Mutational Analysis of a Nanobody Designed Against Osmotically Inducible Protein C

A tyrosine was the sole aromatic residue of the site examined on the target, bacterial osmotically inducible protein C. It belonged to a largely helical surface on which methionines and other nonpolar residues lay among lysines, arginines and a glutamate.

The target sequence was: MMTQRITATWQSNMAFSSDIDGHTVVTDAPESIGGTNSGPSPKKLMMTSLAGCSGIDVAMILGKMRVEVDDFSIEVSGELSDGEPSVYTRMHLRYVFAGKNLPFEKLQRAVQLSQEKYCGVSIMYARIMDISWEIVVKE

The starting nanobody sequence was: EVKLVESGGGLVQPGGSLRLSCAASGSISSLIDMGWYRQTPGKQRDLVADILDSGSANYGDSVKGRFTISRDNTKNTVYLQMNSLKPEDTAVYYCYGLDLNIELYWGQGTQVTVSS

Predicted structure:
């Protein structure tokens, strides 16, 4: 069992700064609710975490399968509930790969392994919301 | 511990055939990708063929139409049928496998020599 710790330190108003393994992340609120928009909204960072965690898995797996891509991005969209608090009820990931003659079945297998086995963020989120994904190949 | 053991290499005349086998042994229950790379002295390993657990196969350009890869998922064994062999196919052939824990395994290699 291992414990991880971060500290979010109040900066001013609604802004908090976290040092994560030597990297600084500032979260803030938009001006419409009293913030100064000095960093991303904390709730949207949930989508960033999902894309980043799965992206690391997919990049590693494709490397071991010897699949070379020219470019790779993950687009995440989230549906919000109507009530308060507003929560994500669904997230959808579009895995976008660019390259010539890409082996689609290997791309699909890499994404499947991330989503079903390796991406802890996706596994945790899937317990409380719908997670779906698709693959887009551009030449 | 997982080990990959190749067999079937040897000396063959141009135009001949060889069949390579590679069996995974140890505590591994399945491999998602298996295949063969080959290496000539002073060069990096080049893809010969690979095959997913689904049966989807890919081939290097220089071997398409001459080599056929297949696998038996129940035995964690991959086969490479090499037909119409050319001197350019002379190399050490390495089996590889990627398991469900994304661990990559290589065999020790088997020499294939195509010569008169």
């Amino acid at each position: 069992m291992m414990t991880q710790r971060i500290t979010a330190t109040w900066q001013s108003n609604m802004a908090f700064s976290s040092d994560i393994d030597g990297h600084t992340v500032v979260t803030d609120a938009p001006e419409s609710i009293g913030g100064t928009n000095s960093g991303p909204s904390p709730k949207k960072l949930m989508m960033t975490s999902l894309a980043g965690c799965s992206g690391i898995d997919v990049a590693m797996i494709l490397g071991k399968m010897r699949v070379e891509v020219d470019d790779f991005s993950i687009e995440v969209s989230g549906e919000l509930s109507d009530g308060e608090p507003s929560v994500y009820t669904r997230m959808h990931l579009r895995y976008v790969f660019a390259g010539k003659n890409l082996p689609f079945e290997k791309l699909q297998r890499a994404v499947q392994l991330s989503q079903e086995k390796y991406c802890g963020v996706s596994i945790m989120y899937a317990r409380i919301m719908d997670i779906s994904w698709e693959i887009v190949v551009k030449e | 511990e997982v080990k990959l053991v190749e067999s079937g290499g040897g000396l063959v005349q141009p135009g001949g055939s060889l069949r390579l086998s590679c069996a995974a042994s140890g505590s591994i229950s399945s491999l998602i990708d298996m295949g063969w790379y080959r290496q000539t002295p002073g060069k990096q390993r080049d893809l010969v063929a690979d095959i997913l657990d689904s049966g989807s196969a890919n081939y290097g350009d220089s071997v398409k139409g001459r080599f056929t890869i297949s696998r038996d998922n129940t035995k964690n064994t991959v086969y490479l049928q090499m037909n119409s062999l050319k001197p350019e196919d002379t190399a050490v052939y390495y089996c590889y496998g990627l398991d469900l824990n994304i661990e990559l395994y290589w065999g020790q290699g088997t020499q294939v020599t195509v010569s008169s």

In each round, mutations chosen by a script were applied to the best design so far, the incumbent, and the variant was compared with it. All structures and changes in binding were computed, and none was verified by experiment. Residues were numbered sequentially along each chain rather than by an antibody convention.

1. Binder aspartate 33, in CDR1, was mutated to leucine. The starting design could not be placed reliably on the target, so the aspartate had no assignable contacts. After the mutation, the binder was predicted to bind far more tightly, and it became the incumbent. Leu33 lay against target Met65 and Lys106, which suggested that a nonpolar side chain suited the methionine better than a carboxylate, a group that is costly to remove from water.

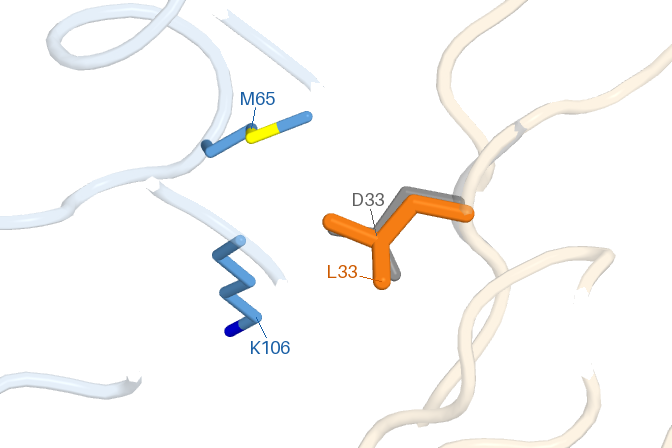
Binder aspartate 33 to leucine, with the old side chain in gray, the new one in orange, and target Met65 and Lys106 in blue. Dashes in these pictures mark polar contacts in a single prediction; the description keeps to bonds found in a majority of the models.

2. Binder leucine 100, in CDR3, was mutated to methionine. The leucine had made backbone hydrogen bonds with target Lys117 and Tyr118. The change was computed to be neutral for binding, and the incumbent was retained. Met100 kept those bonds and also reached target Leu113, so the position probably contributed mainly through its backbone.

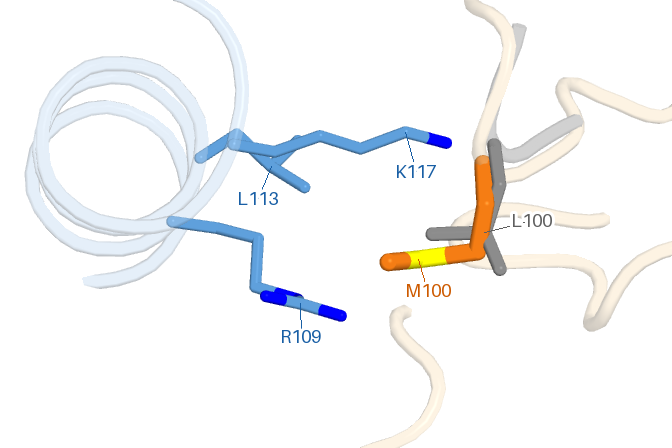
Binder leucine 100 to methionine, with target Arg109, Leu113 and Lys117.

3. Binder isoleucine 102, a CDR3 residue nestled against target Met60, Ile61, Lys64 and Tyr118, was mutated to valine. Bearing this substitution, the binder was predicted to bind with about the same strength, and isoleucine stayed. Val102 touched the same residues and added a backbone hydrogen bond to Lys64. The smaller branched side chain apparently covered this patch adequately.

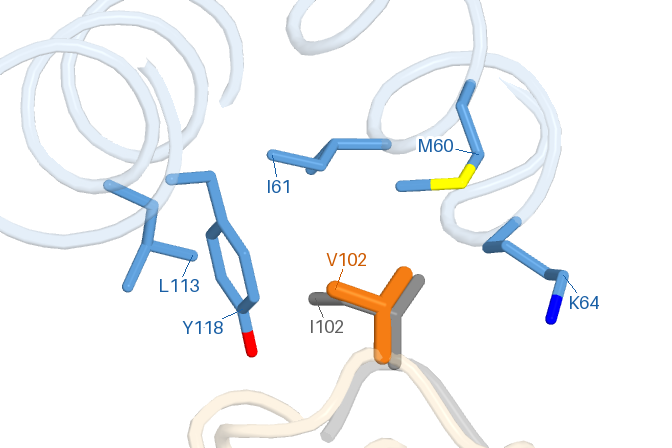
Binder isoleucine 102 to valine, with target Met60, Ile61, Lys64 and Tyr118.

4. Binder isoleucine 102, on the same largely nonpolar patch, was mutated to tryptophan. With this mutation, the modelled affinity fell sharply, and the variant was discarded. Trp102 kept the isoleucine's partners and made a backbone hydrogen bond to target Lys64, but binder Leu100 lost its bond to target Lys117. The bulky indole may have displaced the neighbouring stretch of CDR3.

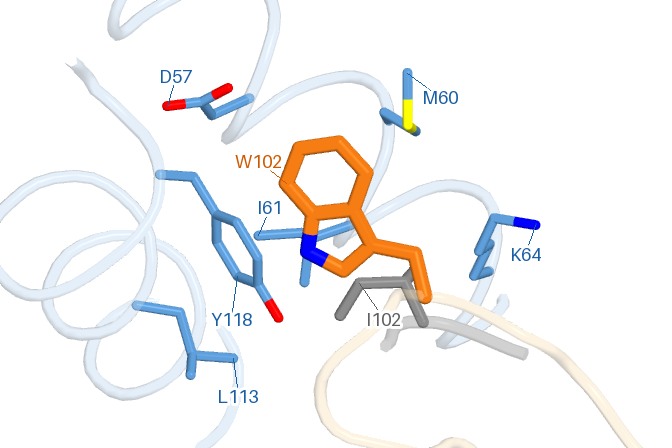
Binder isoleucine 102 to tryptophan, with target Met60, Ile61, Lys64 and Tyr118.

5. Binder isoleucine 32 was mutated to leucine, and leucine 98 to phenylalanine. Ile32, in CDR1, had only grazed target Met65, Arg109 and Leu113, whereas Leu98, in CDR3, had rested on target Lys64 and Met65. Once both were made, the binder was expected to grip far more loosely than the incumbent, and neither was kept. No dependable binding arrangement emerged, so contacts could not explain the loss or assign it to either mutation.

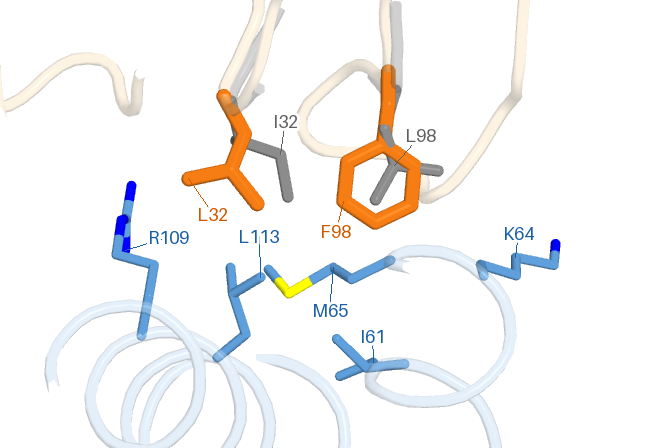
Binder isoleucine 32 to leucine and leucine 98 to phenylalanine, with target Lys64, Met65, Arg109 and Leu113.

6. Binder asparagines 58 (CDR2) and 101 (CDR3) were both mutated to aspartate. The former had brushed target Pro103 and Lys106, and the latter target Lys117 and Tyr118. After these mutations, tighter binding was predicted, and the variant became the incumbent. Asp58 formed a salt bridge with Lys106, and Asp101 another with Lys117. Adding charge with little change in shape probably made marginal contacts useful, although neither mutation was tested alone.

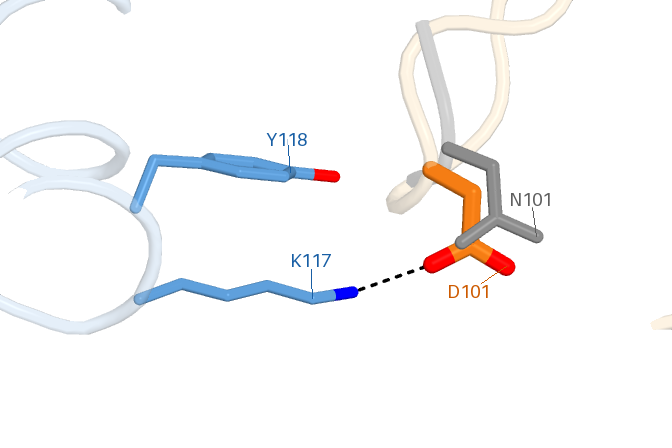
Binder asparagine 101 to aspartate, with target Lys117 and Tyr118.

7. In CDR2, binder aspartate 53 was mutated to glycine, and serine 56 to glutamate. Asp53 had formed a salt bridge with target Arg109, while Ser56 had lain against target Glu105 and hydrogen-bonded to it. The pair was computed to be strongly destabilizing for binding and was rejected. The variant could not be positioned with confidence. Loss of the bridge, a more flexible loop and repulsion between glutamates were all plausible causes.

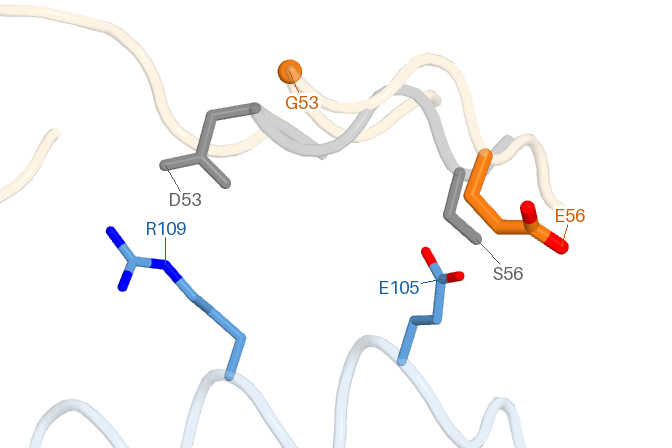
Binder aspartate 53 to glycine and serine 56 to glutamate, with target Glu105 and Arg109.

8. Binder isoleucine 32, in glancing contact with target Met65, Arg109 and Leu113, was mutated to tryptophan. Bearing this substitution, the binder was predicted to bind much less strongly, and the incumbent stood. Trp32 pressed against Met65 and Arg109, but binder Leu52 lost its contact with that arginine. The large ring seemed to gain its place at the expense of existing packing.

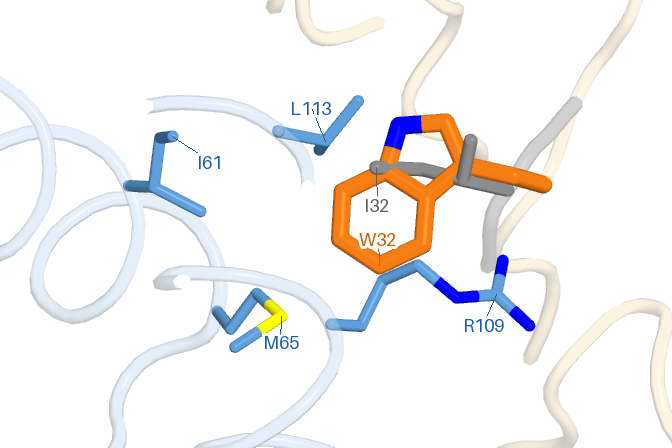
Binder isoleucine 32 to tryptophan, with target Ile61, Met65, Arg109 and Leu113.

9. Binder leucine 104, a CDR3 residue without a consistent partner on the target, was mutated to glutamate. With this mutation, the predicted affinity rose, and the variant became the incumbent. Glu104 lay along target Lys64 and formed a salt bridge with target Arg66, while binder Tyr96 gained a hydrogen bond to the Lys64 backbone. These gains presumably outweighed the packing lost between binder Leu33 and target Lys106, and between binder Tyr37 and target Arg66.

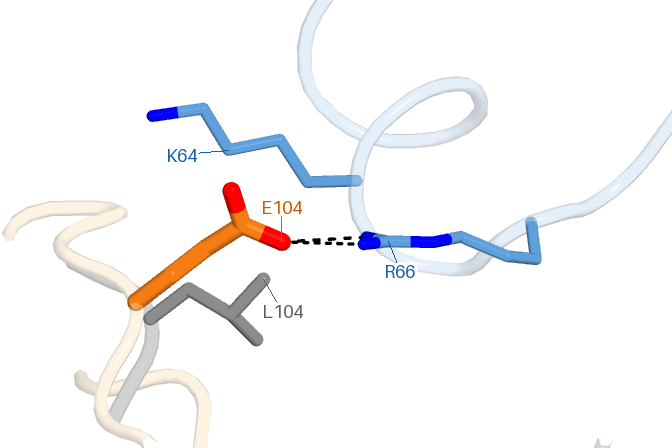
Binder leucine 104 to glutamate, with target Lys64 and Arg66.

10. Binder leucine 98, which in this incumbent rested on target Lys64, was mutated to glutamine. Once the change was made, a far looser grip was expected, and leucine was retained. Gln98 still touched Lys64 and hydrogen-bonded to its backbone, and binder Tyr96 gained packing against target Arg66, but binder Ile102 parted from target Met60. The new hydrogen bond apparently could not compensate for poorer nonpolar packing.

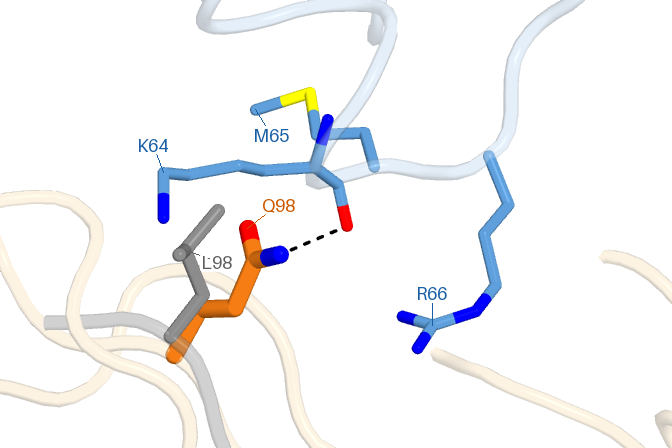
Binder leucine 98 to glutamine, with target Lys64, Met65 and Arg66.

11. Binder glutamate 104, which touched target Lys64 and paired with target Arg66, was mutated to aspartate. After the mutation, the binder was predicted to bind much as before, so glutamate stayed. Asp104 formed its salt bridge with Lys64 instead, and binder Tyr37 regained contact with Arg66. Either basic residue seemed able to serve as partner to an acid here.

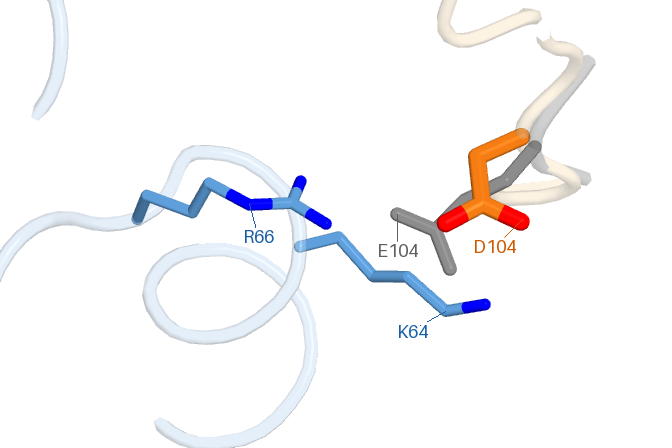
Binder glutamate 104 to aspartate, with target Lys64 and Arg66.

12. Binder aspartate 50, a CDR2 residue salt-bridged to target Lys106, was mutated to tryptophan. The change was computed to destabilize binding and was not adopted. Trp50 lay against target Pro103 and Lys106, and binder Leu33 again touched that lysine. However, binder Asp58 lost its own bridge to Lys106, and binder Leu52 left target Arg109. Added surface was probably a poor exchange for charge pairing.

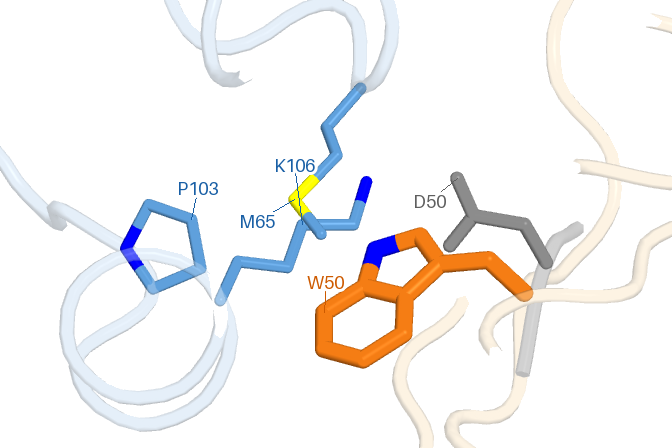
Binder aspartate 50 to tryptophan, with target Met65, Pro103 and Lys106.

13. Binder aspartate 50, still paired with target Lys106, was next mutated to asparagine. Bearing this substitution, the binder was predicted to bind less strongly, and aspartate was kept. Asn50 offered the lysine a hydrogen bond in place of the salt bridge. Because the two side chains are nearly the same size, the result pointed to the charge itself as the useful property.

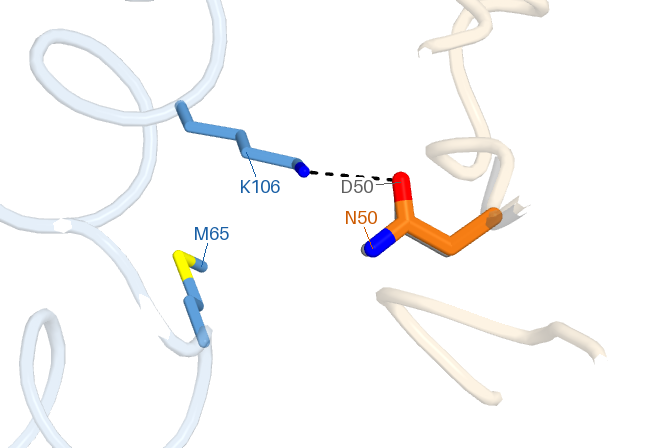
Binder aspartate 50 to asparagine, with target Met65 and Lys106.

14. Binder leucine 98, lying against target Lys64, was mutated to asparagine. With this mutation, the computed affinity fell steeply, and the incumbent remained. Asn98 scarcely reached Lys64, binder Ile102 lost target Met60 and Ile61, and binder Leu100 lost its backbone bond to target Lys117. Binder Ile32, Tyr37 and Leu100 gained packing against target Arg109, Arg66 and Met65, respectively. As with glutamine, the pattern suggested that leucine helped seat the rest of CDR3 in a way that a polar amide could not.

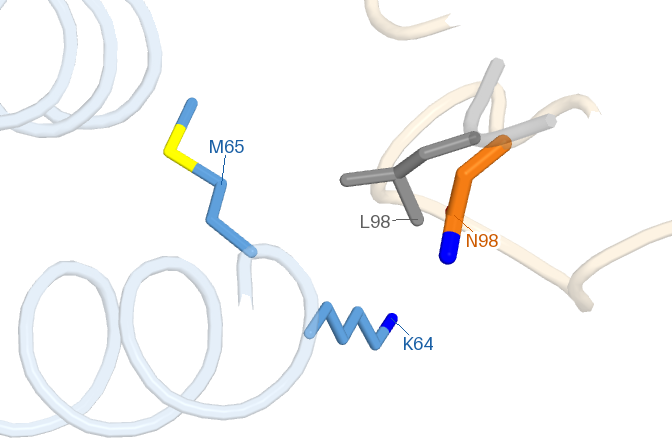
Binder leucine 98 to asparagine, with target Lys64 and Met65.

15. Binder leucine 52, in CDR2, was mutated to tyrosine. The leucine had sat among target Glu105, Lys106 and Arg109. Once the change was made, the binder was expected to hold the target far more loosely than the incumbent did, and it was set aside. No reliable complex was obtained, so the cause remained uncertain, though the ring may have been too large to fit among those long side chains.

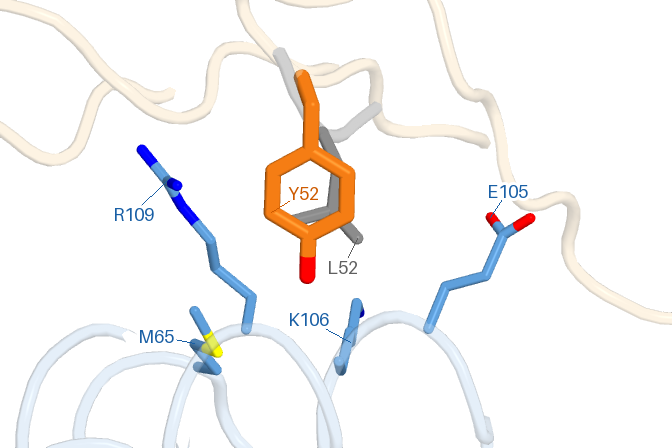
Binder leucine 52 to tyrosine, with target Met65, Glu105, Lys106 and Arg109.

16. Binder isoleucine 102 was again mutated to valine, now in an incumbent carrying the added acids. The isoleucine had contacted target Met60, Ile61, Lys64 and Tyr118, with a backbone hydrogen bond to Lys64. After the mutation, predicted binding was essentially unchanged, and isoleucine stayed. Val102 preserved these interactions, and binder Leu98 gained contact with target Met65. As in round 3, the patch appeared to tolerate a slightly smaller residue.

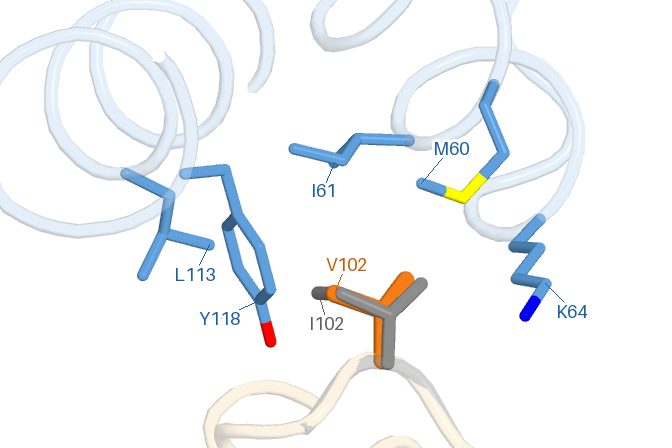
Binder isoleucine 102 to valine, with target Met60, Ile61, Lys64, Leu113 and Tyr118.

17. Binder leucine 52 was mutated to valine, and isoleucine 102 to tyrosine. Leu52 had touched target Glu105, Lys106 and Arg109, while Ile102 had occupied the patch between target Met60 and Tyr118. The combination was computed to be strongly destabilizing and was rejected. Its position on the target was too uncertain for contacts to be read. Crowding by an aromatic ring would have agreed with round 4, but the shortened residue 52 could equally have been responsible.

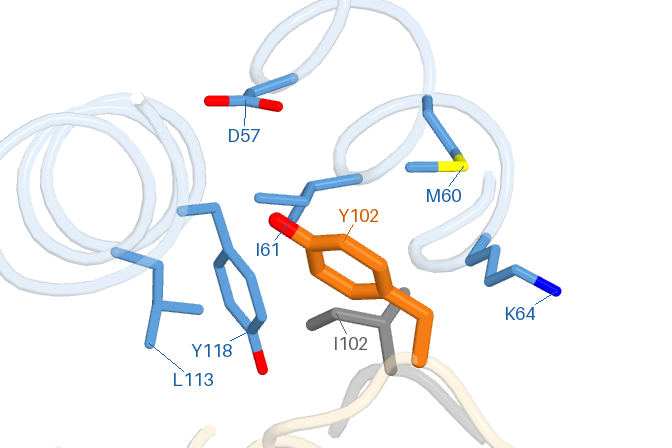
Binder isoleucine 102 to tyrosine, with target Met60, Ile61, Lys64 and Tyr118.

The best design overall was the incumbent established in round 9, which combined aspartate 33 to leucine, asparagine 58 to aspartate, asparagine 101 to aspartate and leucine 104 to glutamate. It was predicted to bind far better than the starting design, although its interface was modelled with only moderate confidence.

Its sequence was: EVKLVESGGGLVQPGGSLRLSCAASGSISSLILMGWYRQTPGKQRDLVADILDSGSADYGDSVKGRFTISRDNTKNTVYLQMNSLKPEDTAVYYCYGLDLDIEEYWGQGTQVTVSS

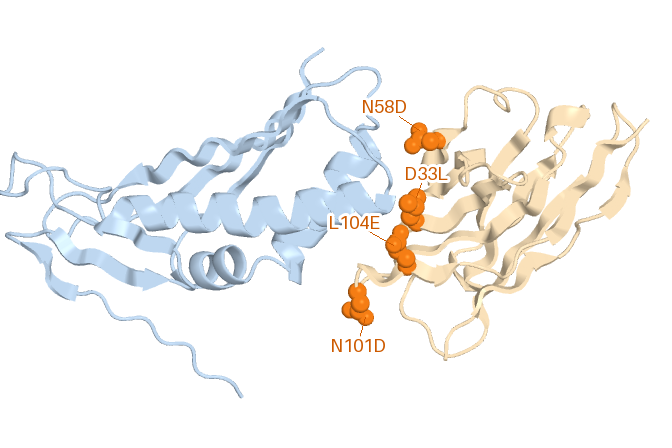
The whole final complex, with the target in pale blue, the binder in pale orange, and side chains that differ from the start as orange spheres.

Taken together, the predictions favored a binder that met the target's basic residues with acids. Binder Asp50 and Asp58 paired with target Lys106, Asp53 with target Arg109, Asp101 with target Lys117, and Glu104 with target Arg66. The case for charge was clearest at position 50, where even asparagine fell short, and at 104, where either acid served. The other acids were varied only in pairs of mutations.

Among these charges, the predictions favored aliphatic side chains of moderate size: binder Leu33 on target Met65, Leu52 beside target Lys106 and Arg109, Leu98 on target Lys64, and isoleucine or valine at 102 on the patch formed by target Met60, Ile61, Lys64 and Tyr118. Binder position 100 accepted leucine or methionine with its backbone bonds intact, while binder Ser56 and Tyr96 completed the interface. The predictions disfavored an acid at binder position 33, polar amides at 98 and loss of the charge at 50. Every variant that introduced an aromatic ring, at 32, 50, 52, 98 or 102, was also predicted to bind more weakly, although the ring at 98 was never tested alone.